The target was the Toprim domain-containing protein from Cuniculiplasma.

Target sequence: MEPIIVEGDHDVKALREVGITGEIIKINQGISIENFCSRISSQYSKVILLTDFDRKGNELQSKISEILQSYGCKINSRFWYFIDHSFKIKSVEDLPWLLQENQ

Starting minibinder: DEEEEELEEEIDAILRRVFRLVRKRKRRGPARMREILRLRAQLEIQAIDAYASGDPTPETVRAIERLLRRVEREVAEYEEEEEEEERRRRRRQ

All structures and outcomes here were predicted by computation, and none was tested experimentally.

## Round 1: E44I+A52I

With E44I+A52I in place, the binder was predicted to fall far short of the starting design, which remained the baseline. Binder Ala52 had formed a backbone hydrogen bond with target Glu23, and Ile52 lost it. Position 44 traded target Phe79 and Phe82 for Ile83 and Phe87 as the binder shifted, perhaps to accommodate the branched side chains.

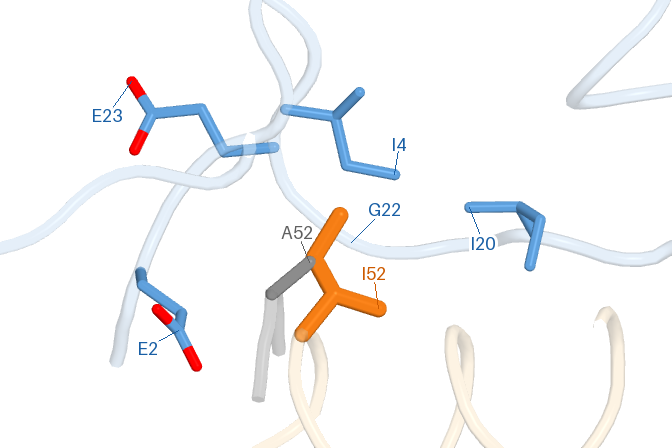
A52I is shown with the old side chain gray, the new one orange, and target residues, including Ile4 and Glu23, blue. Dashes in these pictures mark polar contacts in a single prediction; the text counts only contacts that most of the models share.

## Round 2: R40G+Y51L

Variant R40G+Y51L behaved as an improved binder in the predictions and became the baseline. Leu51 kept the tyrosine's backbone hydrogen bond to target Glu2 and added hydrophobic contact with target Ile48. Gly40 largely let go of target Phe82, while binder Leu15 and Val18 settled against that ring, possibly using room the arginine had vacated.

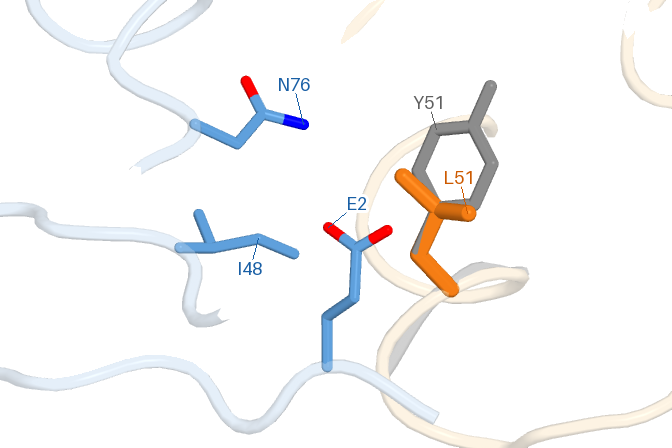
Y51L is shown beside target Glu2, Ile48 and Asn76.

## Round 3: E8K+A52V

The E8K+A52V variant was predicted to associate far less readily than the baseline. Binder Glu8 had formed a salt bridge with target Arg78, which a positive lysine could not replace. Val52 lost the alanine's contacts with target Ile4, Gly22 and Glu23, touching Glu2 instead. Either change could have been responsible.

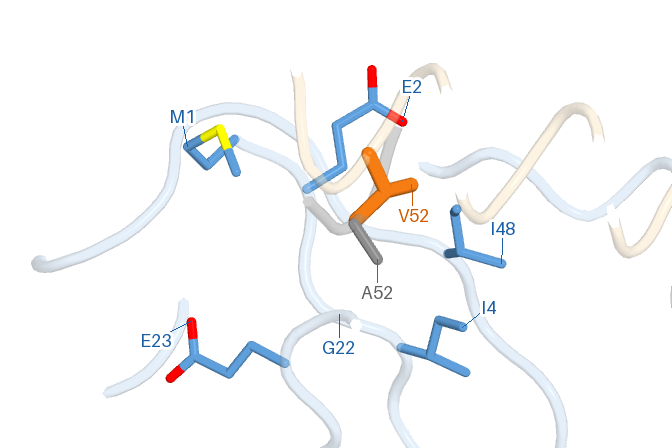
A52V is shown among target Glu2, Ile4, Gly22 and Glu23.

## Round 4: V18F+F19Y+R38F

The computed effect of V18F+F19Y+R38F on binding was strongly unfavorable. In the binder's first helix, Phe18 still met target Phe82, but Tyr19 left Tyr81 and His85 to hydrogen-bond with the target backbone at Arg78 and Phe79. In the second, Phe38 exchanged target Leu99 and Glu101 for Phe87, Leu98 and Asn102. The added aromatic bulk apparently rearranged the interface.

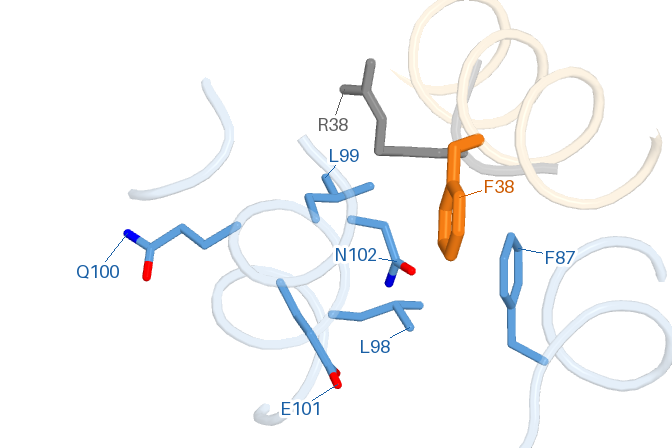
R38F is shown near target Phe87, Leu98, Leu99 and Glu101.

## Round 5: I48Q+L51F

With I48Q+L51F, the binder was predicted to underperform the baseline badly. Binder Ile48 had nestled among target Ile4, Ile20, Ile48 and Phe79, whereas glutamine reached only target Ile48. A polar amide probably suited this hydrophobic patch poorly. Phe51 also lost all stable contact, including the backbone bond to target Glu2.

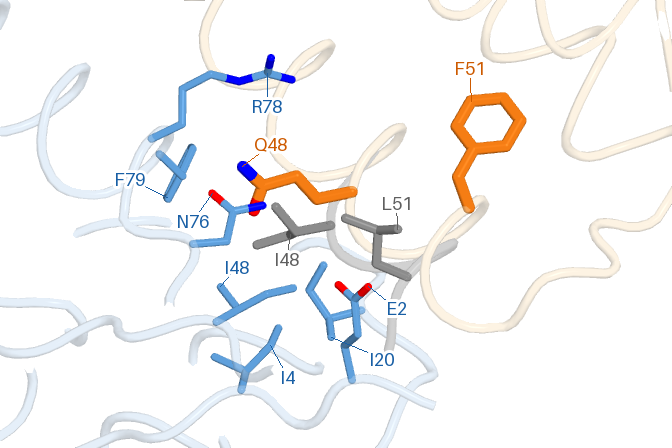
I48Q+L51F is shown with target Glu2, Ile4, Ile20, Ile48 and Phe79.

## Round 6: R16D+R38H+A41L

Variant R16D+R38H+A41L was modelled as roughly equivalent to the baseline and was not kept. Leu41 reached target Phe79, Leu98 and Leu99, where alanine had touched Phe87. His38 retained target Leu99 but lost Glu101, and position 16 stayed off the interface. Losses elsewhere, including binder Val18's contact with target Phe82, may have offset the new packing.

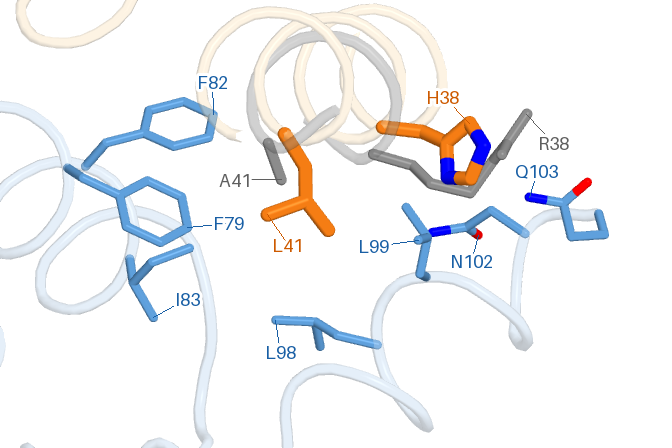
R38H+A41L is shown near target Phe79, Leu98 and Leu99.

## Round 7: A41H+L51M

The A41H+L51M variant was expected to associate much less readily than the baseline. Met51 preserved the leucine's contacts. His41 lodged among target Phe79, Phe82, Phe87 and Leu99, while binder Leu37 and Arg38 lost contacts. Burying a polar ring among hydrophobic groups was a plausible cost, though it was not tested alone.

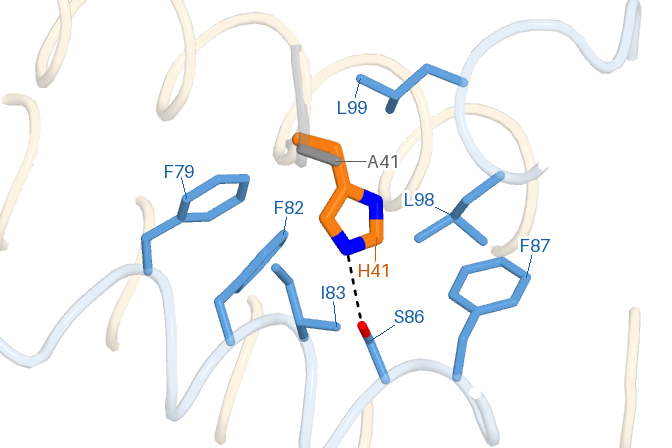
A41H is shown among target Phe79, Phe82, Phe87 and Leu99.

## Round 8: D12Q+A52H

The predicted effect of D12Q+A52H on binding was unfavorable. Neutral Gln12 still touched target Arg78 but lacked the aspartate's salt bridge. His52 bonded to the backbone of target Glu2 instead of Glu23, seemingly displacing binder Leu51, which lost its own hold on Glu2.

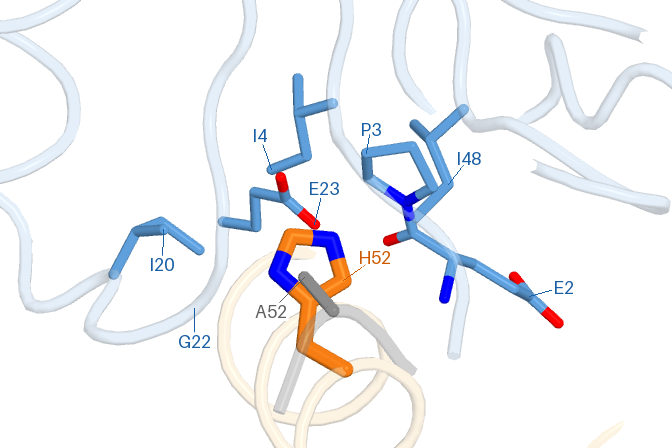
A52H is shown beside target Glu2, Ile4, Gly22 and Glu23.

## Round 9: V22Q+L51R

With V22Q+L51R, the binder about matched the baseline in predicted binding and was not adopted. Gln22 gained a hydrogen bond to target Ser86. Arg51 kept the backbone bond to target Glu2 and added a salt bridge there, but left target Ile48 and approached the like-charged Lys46. These effects may have cancelled.

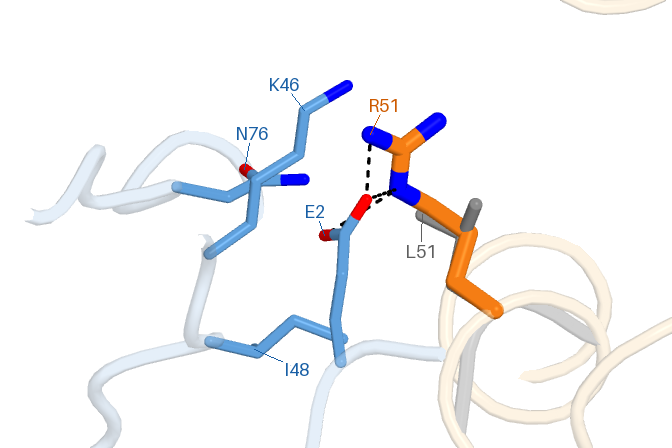
L51R is shown with target Glu2, Lys46 and Ile48.

## Round 10: R38H+Q42R

Variant R38H+Q42R behaved much like the baseline in the predictions and was set aside. His38 gave up target Leu99 and Glu101 for Phe87 and a hydrogen bond to the Leu98 backbone. Arg42 bonded to the backbone of target Leu99, a residue the glutamine had only grazed, suggesting an even exchange.

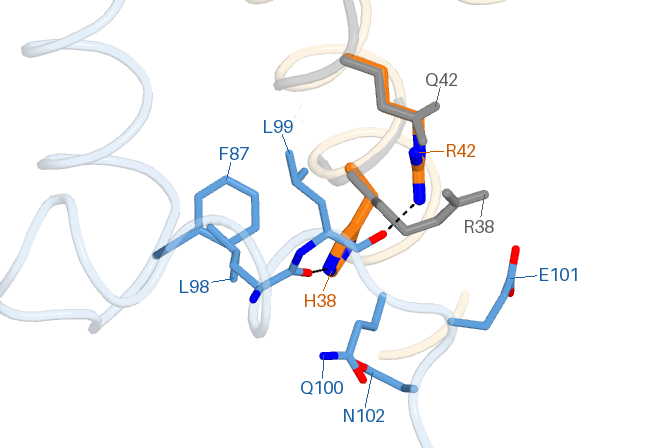
R38H+Q42R is shown near target Phe87, Leu98, Leu99 and Glu101.

## Round 11: I48F+D49H+A52Q

The I48F+D49H+A52Q variant was computed to associate far less readily than the baseline. Phe48 kept the isoleucine's partners, but His49 lost the aspartate's hydrogen bonds to target Thr21 and Gly22, a loop that probably suited a small carboxylate. Gln52 found new bonds to the target backbone, while binder Leu51 lost its bond to target Glu2.

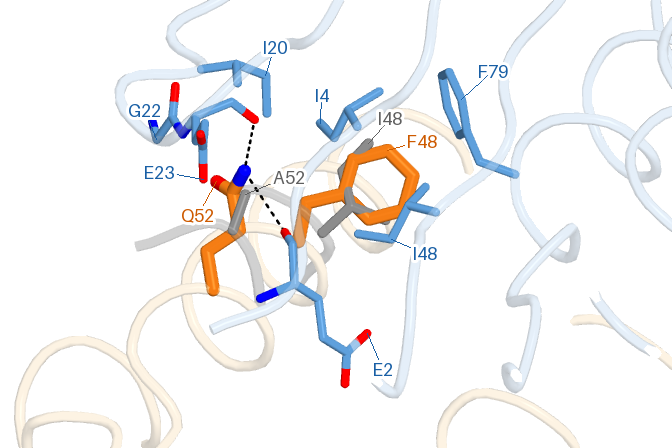
I48F+A52Q is shown with target Glu2, Ile4, Gly22 and Phe79.

## Round 12: I11V+L51F

The modelled effect of I11V+L51F on binding was unfavorable. The shorter Val11 no longer reached target Arg78. Phe51 again lost the leucine's contacts with target Glu2 and Ile48, as in round 5, suggesting that this ring fitted the site poorly.

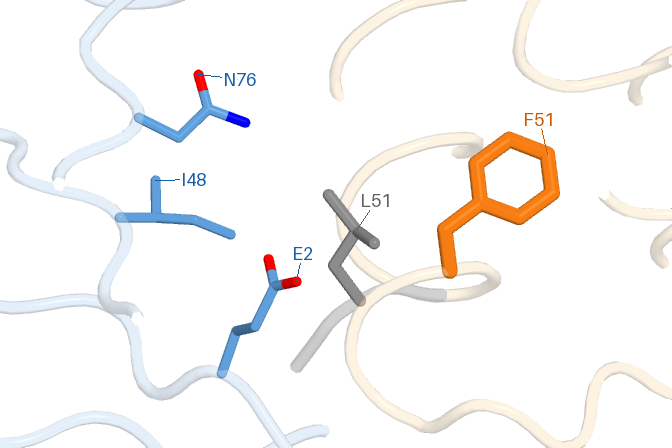
L51F is shown beside target Glu2, Ile48 and Asn76.

## Round 13: F19I+E44A+I48M

With F19I+E44A+I48M in place, the binder was predicted to outperform the baseline and replaced it. Ile19 kept target Tyr81 and His85 and added Phe82. Ala44 surrendered a salt bridge to target Arg78 but lay against Phe79 and Phe82. Flexible Met48 traded target Ile4 and Ile20 for Leu50. A snugger nonpolar fit around the target's aromatic helix may explain the gain, though no mutation could be credited individually.

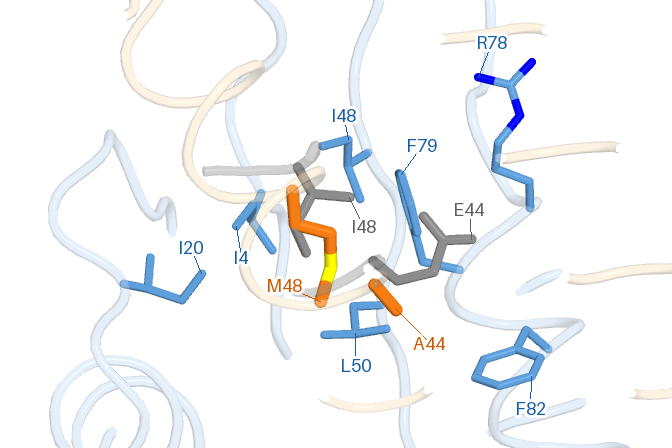
E44A+I48M is shown with target Leu50, Arg78, Phe79 and Phe82.

## Round 14: V18P+Q42R+L51V

Variant V18P+Q42R+L51V was modelled as severely compromised relative to the new baseline. Pro18 lost target Phe82, and neighboring binder Ile19 lost target Tyr81, Phe82 and His85, consistent with proline distorting the first helix. Val51 kept the leucine's packing but not its backbone bond to target Glu2. Arg42, like the glutamine, only brushed target Leu99.

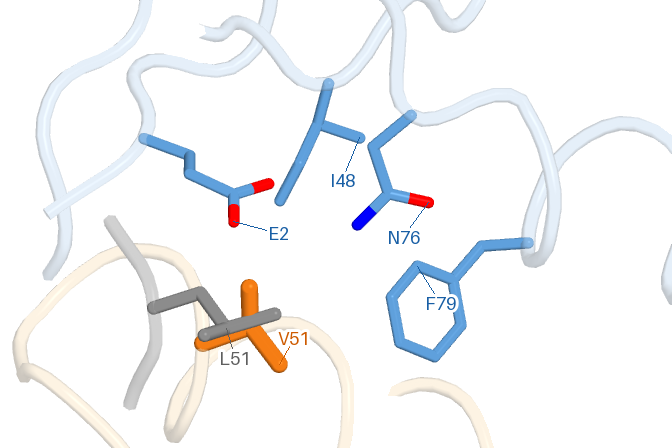
L51V is shown near target Glu2, Ile48 and Phe79.

## Round 15: L15G+R25M+R38H

The L15G+R25M+R38H variant was predicted to associate less readily than the baseline. Binder Leu15 had covered target Phe79 and Phe82, which glycine, lacking a side chain, could not do. His38 touched target Leu99 but lost the arginine's salt bridge to Glu101. Loop position 25 stayed clear of the target, making the other mutations likelier causes.

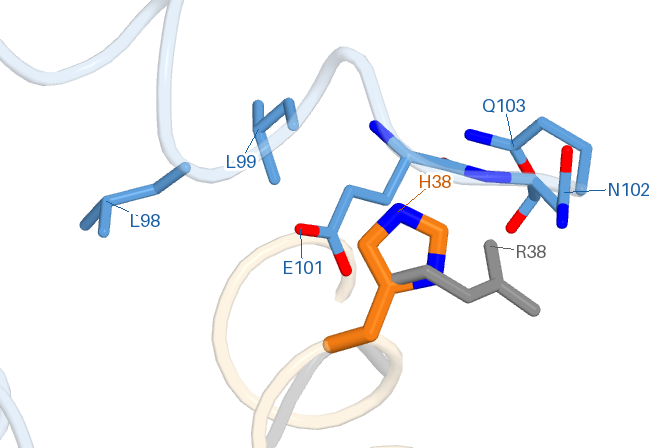
R38H is shown beside target Leu99 and Glu101.

## Round 16: A41P+D49Y

The computed effect of A41P+D49Y on binding was strongly unfavorable, and the binder could not be placed reliably, so contacts could not explain the result. Proline may have disrupted the second helix where Ala41 had met target Phe87. Tyrosine removed the carboxylate that had faced target Thr21 and Gly22.

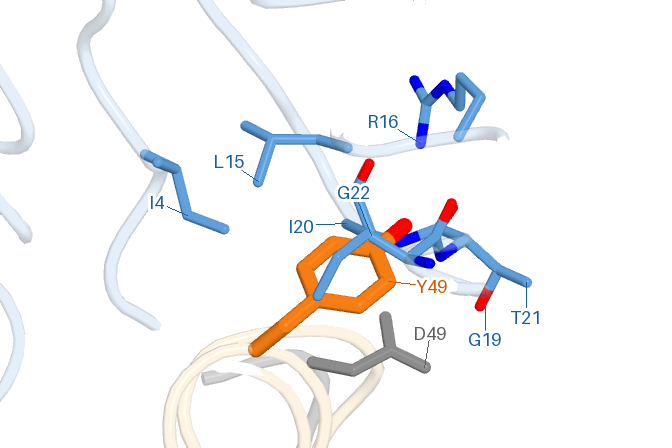
D49Y, overlaid on the baseline's pose, is shown near target Ile20, Thr21 and Gly22.

## Round 17: E35L+S53T

With E35L+S53T, the binder was predicted to roughly match the baseline, which was retained. Position 35 made no lasting target contact with either side chain. Thr53 rested on target Gly22, which serine had scarcely reached, but the extra methyl group apparently added little.

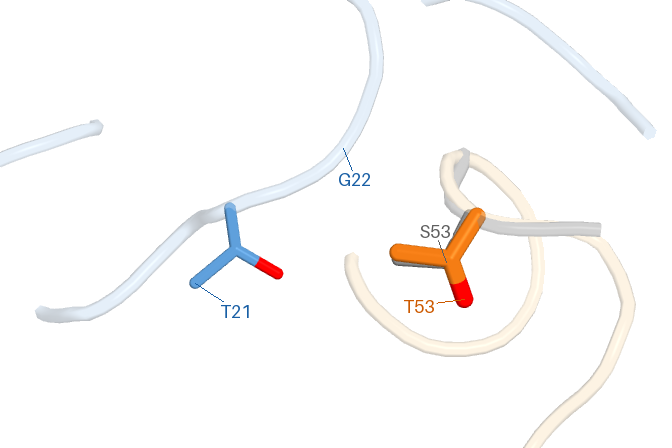
S53T is shown beside target Thr21 and Gly22.

## Round 18: D12H+M48L

Variant D12H+M48L was predicted to bind about as well as the baseline and was not kept. His12 touched target Arg78 and Phe79 without the aspartate's salt bridge, but binder Glu9 paired with Arg78, perhaps compensating. Leu48 swapped target Leu50 for Ile4 and stayed on the same hydrophobic patch.

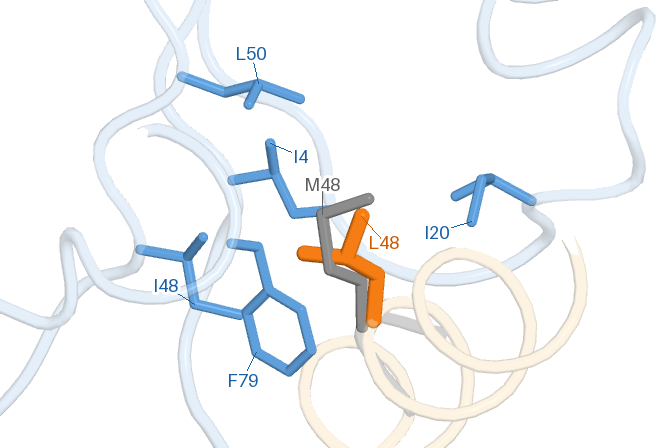
M48L is shown among target Ile4, Ile48, Leu50 and Phe79.

## What the predictions favored

The best design came from round 13 and carried F19I+R40G+E44A+I48M+Y51L. It was predicted to bind far better than the start, with a confidently modelled interface.

Final sequence: DEEEEELEEEIDAILRRVIRLVRKRKRRGPARMREILRLGAQLAIQAMDALASGDPTPETVRAIERLLRRVEREVAEYEEEEEEEERRRRRRQ

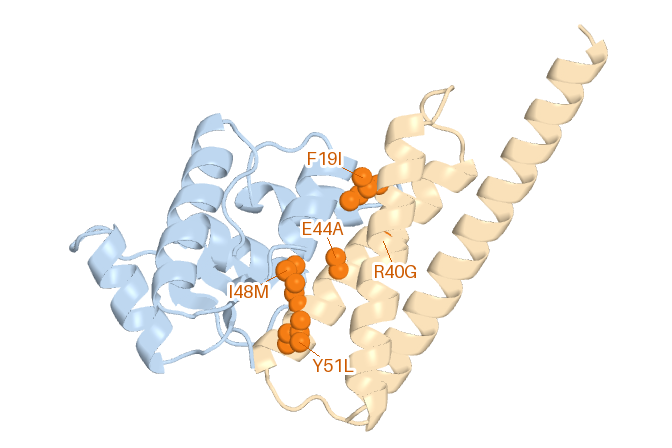
The final complex is shown with the target pale blue, the binder pale orange, and side chains that differ from the start as orange spheres.

The predictions favored nonpolar cover for target Phe79 and Phe82, supplied by aliphatic side chains at binder positions 15, 18 and 19 and a small alanine at 44. Binder Ile45 met target Val18, Ile20 and Leu99, while methionine or leucine at binder position 48 suited the patch around target Ile48.

Hydrogen bonds bordered this core, joining binder Asp49 to target Thr21 and Gly22, and the backbones of binder Leu51 and Ala52 to target Glu2 and Glu23. Salt bridges from binder Asp12 and Arg38 to target Arg78 and Glu101 appeared more replaceable.

The predictions disfavored variants with anything larger than alanine at binder position 52, a replacement for Asp49, glutamine at 48, phenylalanine at 51, histidine at 41, glycine at 15, or proline within either helix. Because mutations always came in combination, each of these preferences remained an inference.